# An antibody Fv against a Bacteroidota chromosome partitioning protein

The target was a chromosome partitioning protein from Bacteroidota, possibly a single domain of it. The site combined a helix end, an acidic loop running into a strand, and a loop distant in sequence.

Target sequence: MSKIITIAHQKGGVGKSTLALNLSYRFSHDVKIALTDVDPQGTIMNLKGLVEDFDIINFDNVKKLKKSEYDVVFIDSPPYIIETIQPIFEESDFVLVPTKVGVPDIMAISTTIDLIKKAQKKNKNLKAAIVLNMLKPNVKIKEQAIEQLKKYDLPILSSIHDRISYGSSFLNGGVISSNDKQAKDEIEKLSNEILNLL

Starting Fv: VH: QVQLQESGPGLVKPSQTLSLTCTVSAYSITSRYTWNWIRQHPGKGLEWIGYINRTRRTKYNPSLKSRVTISRDTSKNQFSLKLSSVTAADTAVYYCARRVPYIALDSWGQGTTLTVSS VL: DIQMTQSPSSLSASVGDRVTITCRASQNIYNRLAWYQQKPGKVPKPLIYSASNLQSGVPSRFSGSGSGTDFTLTISSLQPEDVATYFCHQNFLLPRTFGAGTKLELK

The two are predicted to dock like this:
């Protein structure tokens, strides 16, 4: 059975899904993985043919994905379609919740967290964690964000900083294959933390 | 620096299975490359057969998919091609080659000629 | 399958000439195109990747251009050692496909 790792993005602009792509690149070094987007018109689905390290597949039925040939399937999912997201969380092994540090961003994940906790009632093995994404250097703001996130009662994993390499490397094997050692270390550490919680 | 060397029979009869092995030196086949088989027909261009990577993910040319298996032996640092039910149309020079993803087939073996003949 | 159409199929040129070889893909392949040189009796050698990036160790007289469906390999000043067959190769979709080649000879 394939492990399902769902990336539950908040609503956002251009460049969403960079985290799902870079985690997929890193995992593809060790295991056979696929990446899919719940939105068939999403950014990830437009990358078919351009990504060589792993398969980008059409989203269908999450139960079929669990029976696939892959060791791990990453699902990139926007959080705002409850009827679509709830069955995905119920069948996931792990849900990662990225958020920015702003108060509106942190408040906006409450609905996603509620859906995860609802899914955990049916799926006792479901794990979840929060990650600060696109972080700029500011110790005080980061500490305040972590304090606000404690109320959600989920692990807070190592942060992903705002770096040009995350965008510039996604068609060339991701940051794990780039010359940006700091970005490589961030993705490696985050990947290991996810594996430890699985 | 990486070196690739094909080995296998030079002559195979119709309907038999071709078996070729590529021995890789100076680099591990478990590294981040794809390990490819490519053939060149007499007087014609190049045809990609397929590849295997370090996680045993395989991709094959659809025109050959039902007859092709690519596998690897990590302990010998080798990868292999099996092509079943050969015909005269399979007569070609067979190359193994390493590809740097997103870049090119940067290292090729010397090639080994396969003739399919009664 | 993506068809790669090379032209011309053969070409004669003099030392010092500017040589241009073209490759057309049957659909958009973005910049996922490589060029290879195969000298007589030798194995293919990469020249250009991603349509325009020069492979390490390749003389600067070689250059590549184009995107989408139309691609060009240029030799700015032909040298005697450039006698070879040149192949384009698309790396966008499986199966990876090659052009039929352009045989370059000296006049």
């Amino acid at each position: 059975m394939s492990k399902i790792i769902t990336i539950a993005h908040q609503k956002g602009g251009v460049g969403k899904s960079t985290l799902a792509l870079n985690l997929s690149y890193r995992f593809s070094h060790d295991v056979k993985i696929a990446l899919t987007d719940v939105d068939p018109q999403g950014t990830i689905m437009n990358l078919k043919g351009l990504v060589e390290d792993f398969d980008i597949i059409n989203f269908d039925n999450v139960k079929k994905l669990k029976k696939s040939e892959y060791d791990v399937v990453f699902i990139d999912s926007p959080p705002y379609i409850i009827e679509t997201i709830q069955p995905i969380f119920e069948e996931s092994d792990f849900v990662l919740v990225p958020t920015k540090v702003g108060v509106p961003d942190i408040m906006a994940i409450s609905t996603t967290i509620d859906l995860i906790k609802k899914a955990q009632k049916k799926n006792k093995n479901l794990k979840a964690a929060i990650v600060l994404n696109m972080l700029k250097p500011n110790v005080k703001i980061k500490e305040q964000a972590i304090e606000q996130l404690k109320k959600y009662d989920l692990p807070i994993l190592s942060s992903i900083h705002d770096r040009i390499s995350y965008g510039s490397s996604f068609l060339n094997g991701g940051v794990i294959s780039s010359n940006d050692k700091q970005a490589k270390d961030e993705i490696e550490k985050l990947s290991n933390e996810i594996l430890n919680l699985l | 620096q990486v070196q690739l060397q094909e080995s296998g029979p030079g002559l195979v009869k119709p309907s038999q299975t071709l078996s070729l092995t590529c021995t890789v030196s100076a680099y591990s086949i478990t590294s981040r490359y794809t390990w490819n088989w490519i053939r060149q027909h007499p007087g014609k261009g190049l045809e990609w057969i397929g590849y295997i990577n370090r996680t045993r993910r395989t991709k094959y040319n659809p025109s050959l998919k039902s007859r092709v298996t690519i596998s690897r032996d990590t302990s010998k640092n080798q990868f292999s091609l099996k092509l079943s039910s050969v015909t005269a149309a399979d007569t070609a020079v067979y190359y193994c080659a390493r590809r740097v993803p997103y870049i090119a087939l940067d290292s090729w073996g010397q090639g080994t000629t396969l003739t399919v003949s009664s | 399958d993506i068809q790669m159409t090379q032209s011309p199929s053969s070409l004669s040129a003099s030392v010092g000439d500017r040589v241009t070889i073209t490759c057309r893909a049957s659909q958009n392949i973005y910049n996922r195109l490589a060029w290879y040189q195969q000298k007589p009796g030798k194995v293919p050698k990469p020249l250009i990747y991603s349509a325009s990036n020069l492979q390490s160790g390749v003389p600067s007289r070689f250059s590549g251009s184009g995107s989408g469906t139309d691609f060009t390999l240029t030799i700015s000043s032909l040298q005697p050692e450039d006698v070879a067959t040149y192949f384009c190769h698309q790396n966008f979709l499986l199966p990876r496909t090659f052009g039929a080649g352009t045989k370059l000879e000296l006049k």

Numbering is sequential along each chain. All structures and outcomes here were model predictions, and experiments might show different effects on binding.

Initially, basic VH side chains paired with the target's Glu52, Asp53 and Asp55, VH Tyr102 bridged the loops, and VL residues gathered around target Leu50.

## VH p.Arg99Lys

The first swap, VH p.Arg99Lys in CDR-H3, was predicted to destabilize binding severely. Arginine had formed a salt bridge with target Glu52; the variant had no reliable bound arrangement. Lysine preserved the charge, so arginine's reach or hydrogen-bonding geometry may have mattered in these surroundings.

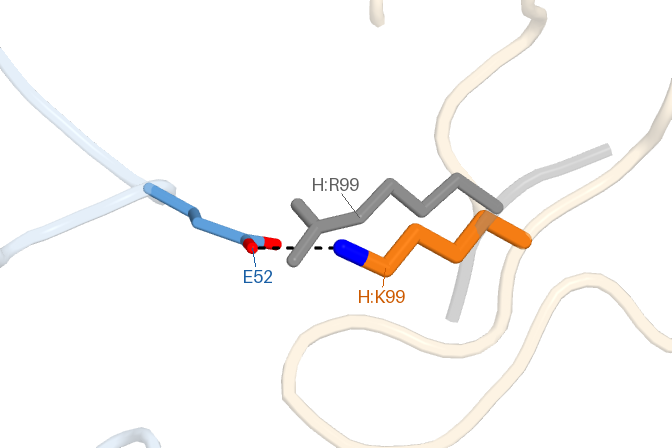
VH p.Arg99Lys beside target Glu52, with the old side chain gray, the new one orange and the target blue. Only one of the repeated predictions is pictured each time, with dashes for its possible hydrogen bonds; the text goes by what most predictions agree on, which may be fewer bonds.

## VH p.Arg99Ser

Of the starting design and the VH p.Arg99Ser variant, the former was by far the better predicted binder. Short, neutral serine could not replace the salt bridge to target Glu52, and the model again found no convincing placement.

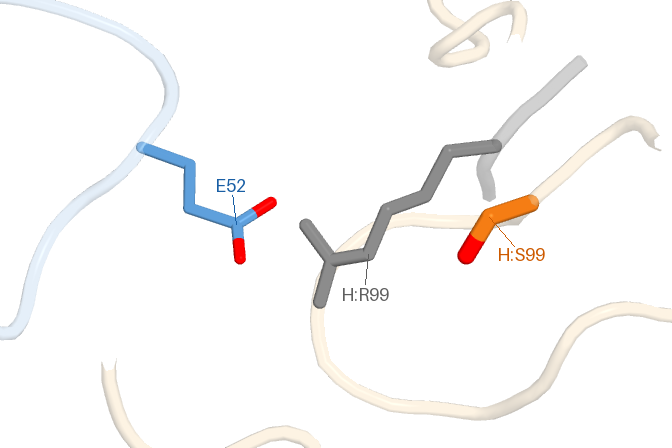
VH p.Arg99Ser beside target Glu52.

## VL p.Leu94Phe

With VL p.Leu94Phe in CDR-L3, the binder was predicted to hold the target more firmly. Neither side chain touched the target consistently, and VH Tyr102 lost its packing against target Leu171, so the contacts did not explain the gain. This variant became the best design so far.

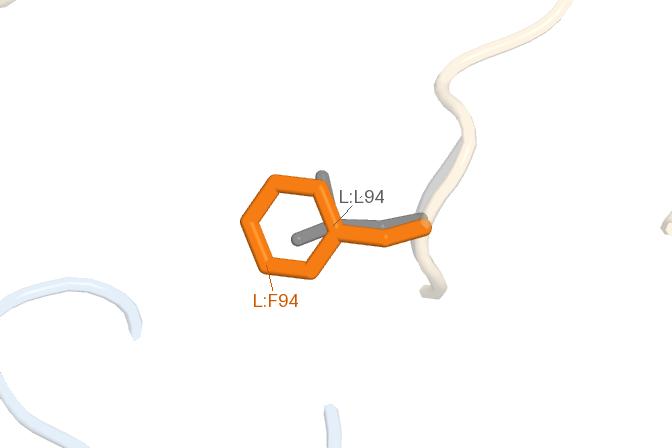
VL p.Leu94Phe, with no target residue near enough to draw.

## VH p.Thr55Glu

For VH p.Thr55Glu in CDR-H2, the computed verdict was strong destabilization. Threonine had rested against target Asp30 and Val31, whereas the variant could not be placed reliably. A longer, negative side chain plausibly crowded this spot or repelled Asp30.

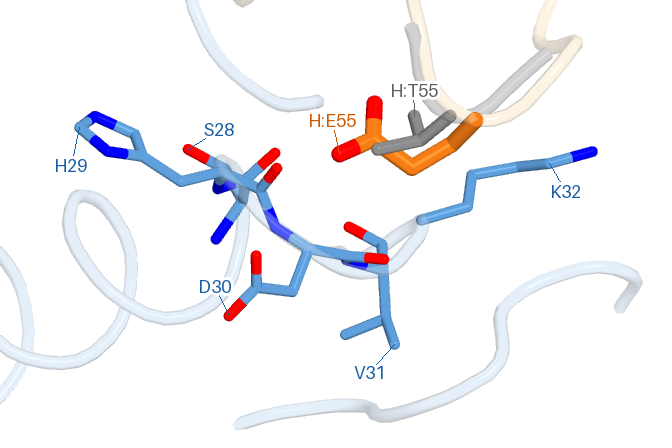
VH p.Thr55Glu overlaid on the earlier pose, near target Asp30, Val31 and Lys32.

## VL p.Phe92Lys

Between the best design so far and VL p.Phe92Lys in CDR-L3, the prediction heavily favored the former. Phenylalanine had covered target Gly49 and Leu50; lysine kept only Leu50. Gains elsewhere, including a salt bridge from VL Arg32 to target Glu52, did not compensate, suggesting that this patch preferred a broad, nonpolar partner.

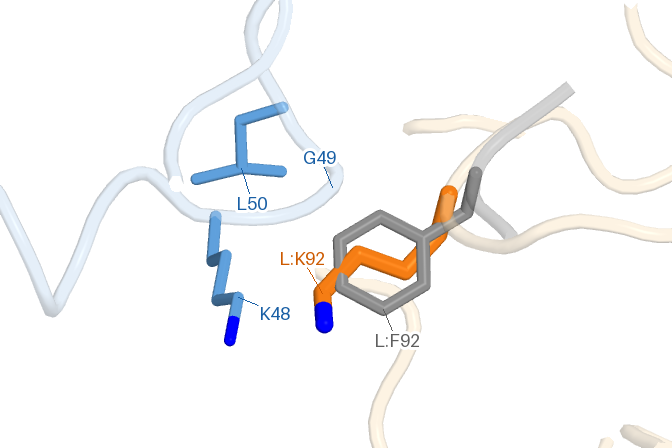
VL p.Phe92Lys near target Lys48, Gly49 and Leu50.

## VL p.Leu93Lys

With VL p.Leu93Lys, next along CDR-L3, the modelled grip weakened. Leucine had only grazed target Gly49, and lysine found no lasting partner. So small a change in contacts left the cause uncertain.

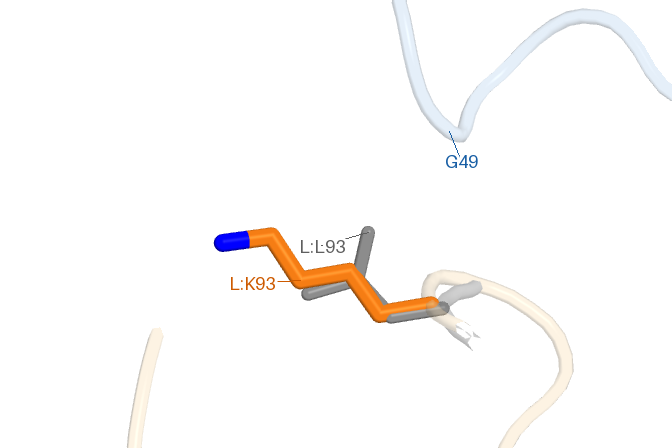
VL p.Leu93Lys near target Gly49.

## VH p.Arg99Lys, VH p.Tyr102Phe and VL p.Arg32Val

Together, these swaps in CDR-H3 and CDR-L1 were predicted to be highly destabilizing, and no dependable complex emerged. VH Tyr102 had hydrogen-bonded to target Glu52 and Asp53, and VL Arg32 to the backbone of target Leu50 and Leu171. Phenylalanine and valine lack side-chain donors, but the VH Lys99 swap had already fared badly alone, so blame could not be divided.

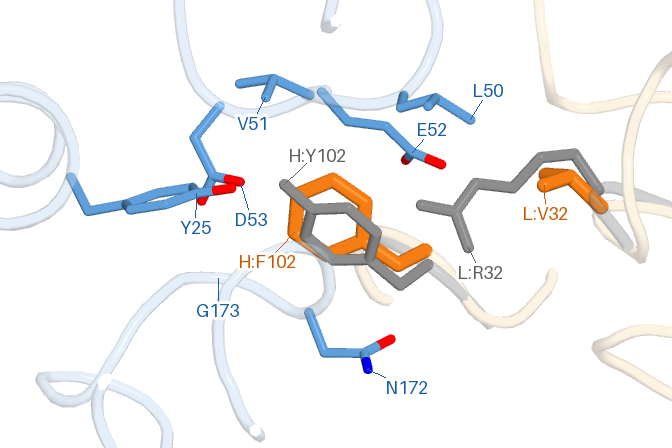
VH p.Tyr102Phe and VL p.Arg32Val overlaid on the earlier pose, near target Leu50, Glu52, Asp53 and Asn172.

## VH p.Arg32Phe, VH p.Tyr51His and VL p.Arg96Lys

Of this triple variant and the best design so far, the latter was much the stronger predicted binder. VH Arg32 in CDR-H1 had engaged target His29 and paired with Asp53, while VH Tyr51 in CDR-H2 and VL Arg96 in CDR-L3 only brushed target Glu52. The variant lacked a trustworthy pose; losing the charge at VH position 32 was a plausible but untested cause.

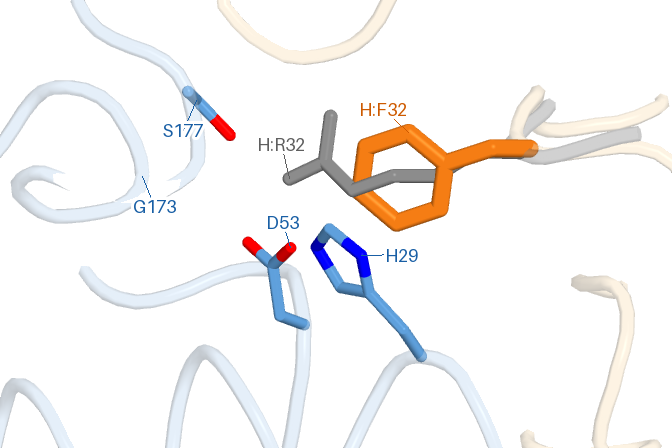
VH p.Arg32Phe near target His29, Asp53, Gly173 and Ser177.

## VH p.Arg32His, VH p.Pro101Arg and VL p.Phe92Lys

With these three swaps, the binder was expected to hold the target far less firmly, and its placement was uncertain. Histidine shortened the side chain serving target His29 and Asp53, and arginine replaced a rigid CDR-H3 proline at the edge of target Glu52. Their effects could not be separated from VL Lys92, already unfavorable alone.

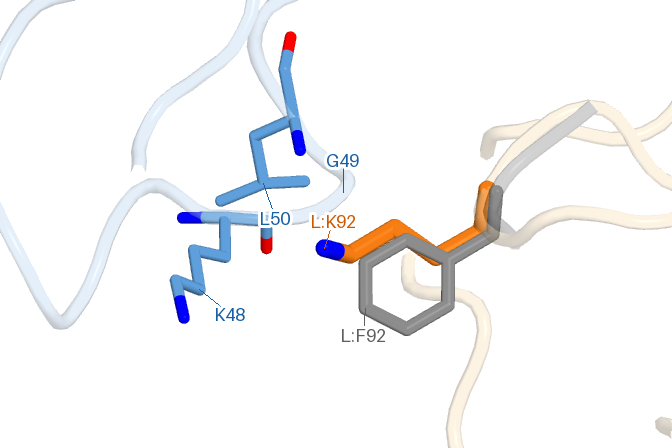
VL p.Phe92Lys overlaid on the earlier pose, near target Lys48, Gly49 and Leu50.

## VH p.Tyr51Ser, VH p.Lys59Arg and VL p.Arg32Lys

The computed verdict on this combination was a large loss of binding. In CDR-H2, Arg59 kept the salt bridge to target Asp55 and added backbone hydrogen bonds to Val51 and Phe54, while Ser51 lost its predecessor's marginal contact. VL Lys32 exchanged arginine's hold on target Leu50 and Leu171 for a hydrogen bond to Asn172. VL Tyr30 also left target Leu50, and VL Phe92 left Gly49. Lost packing may have outweighed the new polar contacts.

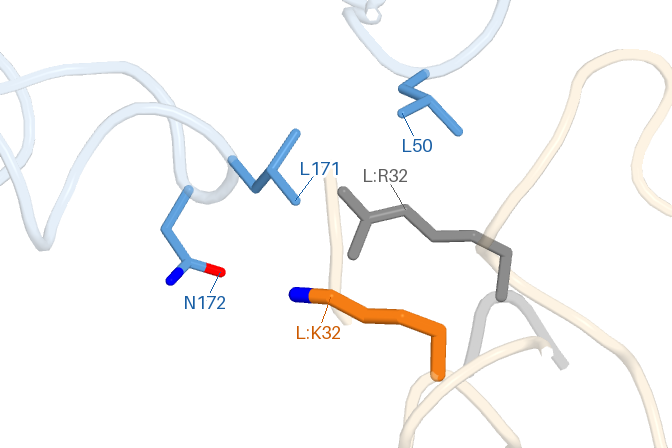
VL p.Arg32Lys near target Leu50, Leu171 and Asn172.

## VL p.Tyr30Ile, VL p.Leu93Lys and VL p.Arg96Trp

Between this variant and the best design so far, the better predicted binder was the variant, which was carried forward. VL Ile30 in CDR-L1 gave up tyrosine's contact with target Leu50, but VL Lys93 now lay against that leucine. VL Trp96 packed against target Glu52, which arginine had scarcely reached. VH Tyr51 and Arg57 gained hydrogen bonds to the target backbone, although VL Arg32 released Leu50.

Lys93 had been unfavorable alone, so its companions apparently changed its setting or outweighed its cost. No single swap could take the credit.

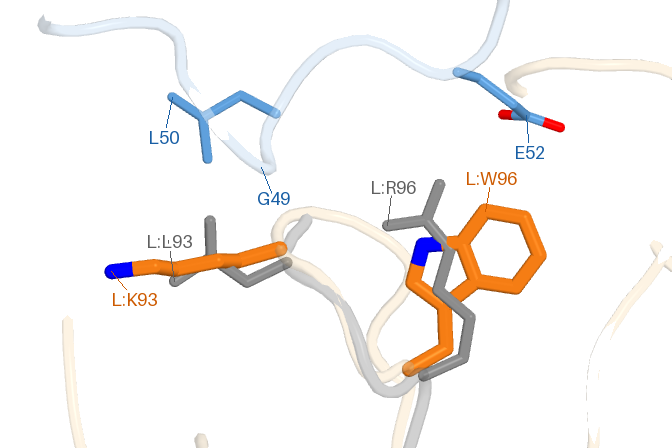
VL p.Leu93Lys and VL p.Arg96Trp near target Gly49, Leu50 and Glu52, with the old binder overlaid on the new pose.

## VH p.Arg54His, VH p.Arg99Lys and VL p.Arg32Lys

With these swaps, the modelled hold became firmer, and the variant became the best design so far. In CDR-H2, His54 hydrogen-bonded to the backbone of target Ser28 as well as His29, arginine's partner. VH Lys99 retained the Glu52 salt bridge. VL Lys32 kept the backbone hydrogen bond to target Leu171, packed against it and also bonded to Asn172.

Both lysines had appeared in poorer variants. Perhaps the remodelled surroundings of target Glu52 now accommodated VH Lys99, but the individual contributions remained unresolved.

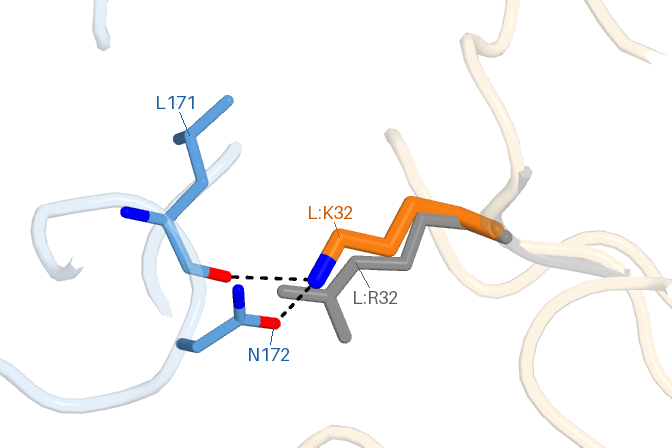
VL p.Arg32Lys beside target Leu171 and Asn172.

## VH p.Arg57Ala, VH p.Tyr102Phe and VL p.Phe94Leu

This set was predicted to destabilize binding greatly, leaving no credible pose. VH Arg57 in CDR-H2 had packed against target Lys32 and Phe54 and paired with Asp55, work beyond alanine's reach. VH position 102 lost its hydroxyl, and VL Phe94, by now lying against target Gly49 and Glu52, lost its ring. Any of these could have contributed.

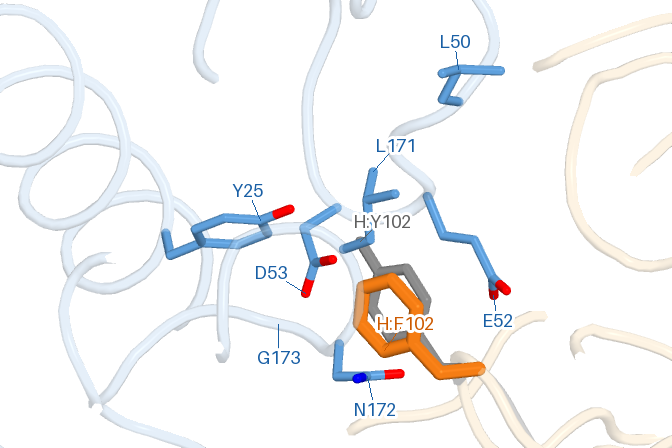
VH p.Tyr102Phe overlaid on the earlier pose, near target Glu52, Asp53, Leu171 and Asn172.

## VH p.Arg56Gln, VH p.Pro101Gly and VL p.Phe92Met

Of this variant and the best design so far, the variant was the weaker predicted binder. VH Gln56 in CDR-H2 and Gly101 remained peripheral to target Lys32 and Glu52, respectively. VL Met92 kept target Leu50 and added Leu171, yet VH Tyr102 lost its hydrogen bonds with Glu52. Replacing the adjacent proline with flexible glycine may have loosened CDR-H3.

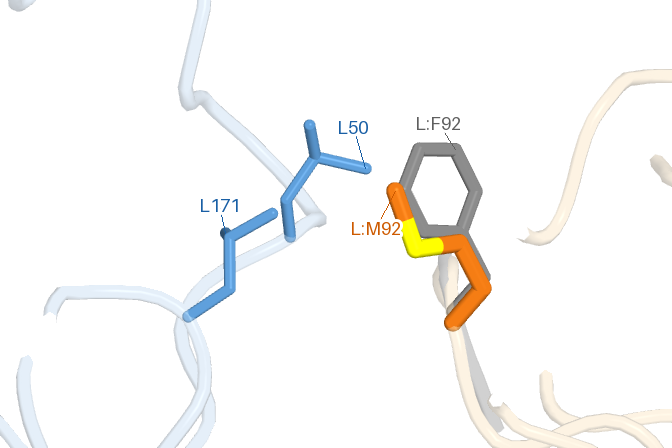
VL p.Phe92Met near target Leu50 and Leu171.

## VH p.Arg32Asn, VH p.Tyr102Phe and VL p.Phe92Ser

With these swaps, the predicted grip was far weaker, and the complex could not be modelled reliably. Asparagine shortened the side chain contacting target His29, phenylalanine removed a hydroxyl beside the acidic loop, and serine offered little cover for target Leu50. Their separate costs were unknown.

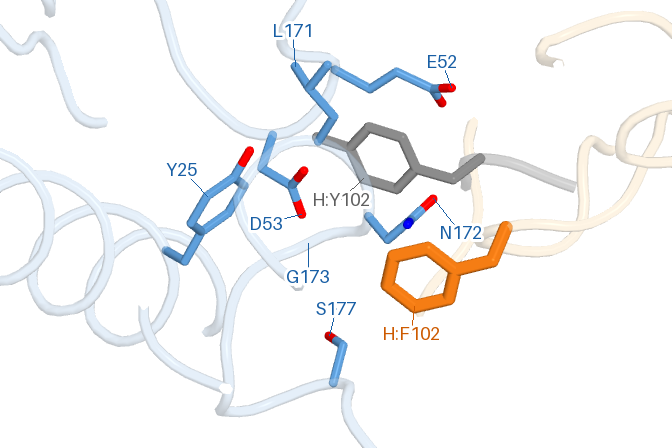
VH p.Tyr102Phe overlaid on the earlier pose, near target Glu52, Asp53, Asn172 and Gly173.

## The final design and what the target favored

The best design overall carried VH p.Arg54His and p.Arg99Lys, with VL p.Tyr30Ile, p.Arg32Lys, p.Leu93Lys, p.Leu94Phe and p.Arg96Trp. It was predicted to bind far better than the start, with a confidently modelled interface.

Final Fv: VH: QVQLQESGPGLVKPSQTLSLTCTVSAYSITSRYTWNWIRQHPGKGLEWIGYINHTRRTKYNPSLKSRVTISRDTSKNQFSLKLSSVTAADTAVYYCARKVPYIALDSWGQGTTLTVSS VL: DIQMTQSPSSLSASVGDRVTITCRASQNIINKLAWYQQKPGKVPKPLIYSASNLQSGVPSRFSGSGSGTDFTLTISSLQPEDVATYFCHQNFKFPWTFGAGTKLELK

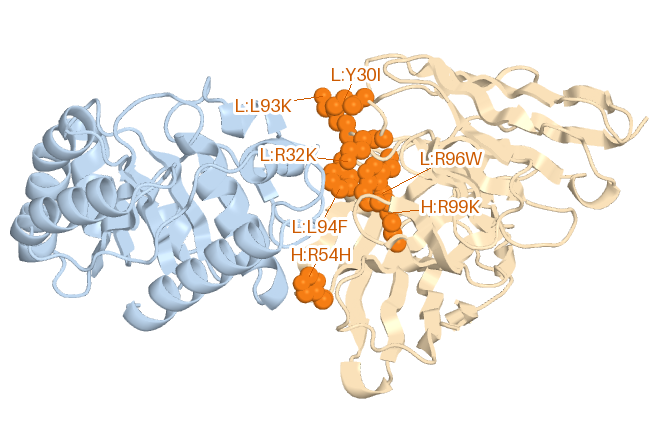
The final complex, with the target pale blue, the binder pale orange and the changed side chains as orange spheres.

The predictions favored positive partners for the target's acids: VH Arg57 and Lys59 at Asp55, and a basic VH residue 99 at Glu52, where lysine succeeded only alongside other swaps. VH Tyr102 tied the acidic loop to target residues 171–173; every variant lacking its hydroxyl fared badly, though none tested it alone.

Around this core, the favored design placed aromatic VL residues 92, 94 and 96 over target Gly49, Leu50 and Glu52, with VL Lys93 also against Leu50. Hydrogen-bonding side chains held the edges: VH Arg32 and His54 at the helix end, and VL Lys32 at target Leu171 and Asn172.

The predictions argued against glutamate at VH 55, serine at VH 99 and lysine at VL 92, and more tentatively against replacing VH Arg32 or Pro101. Even swaps that preserved charge needed judging in the context of their neighbors.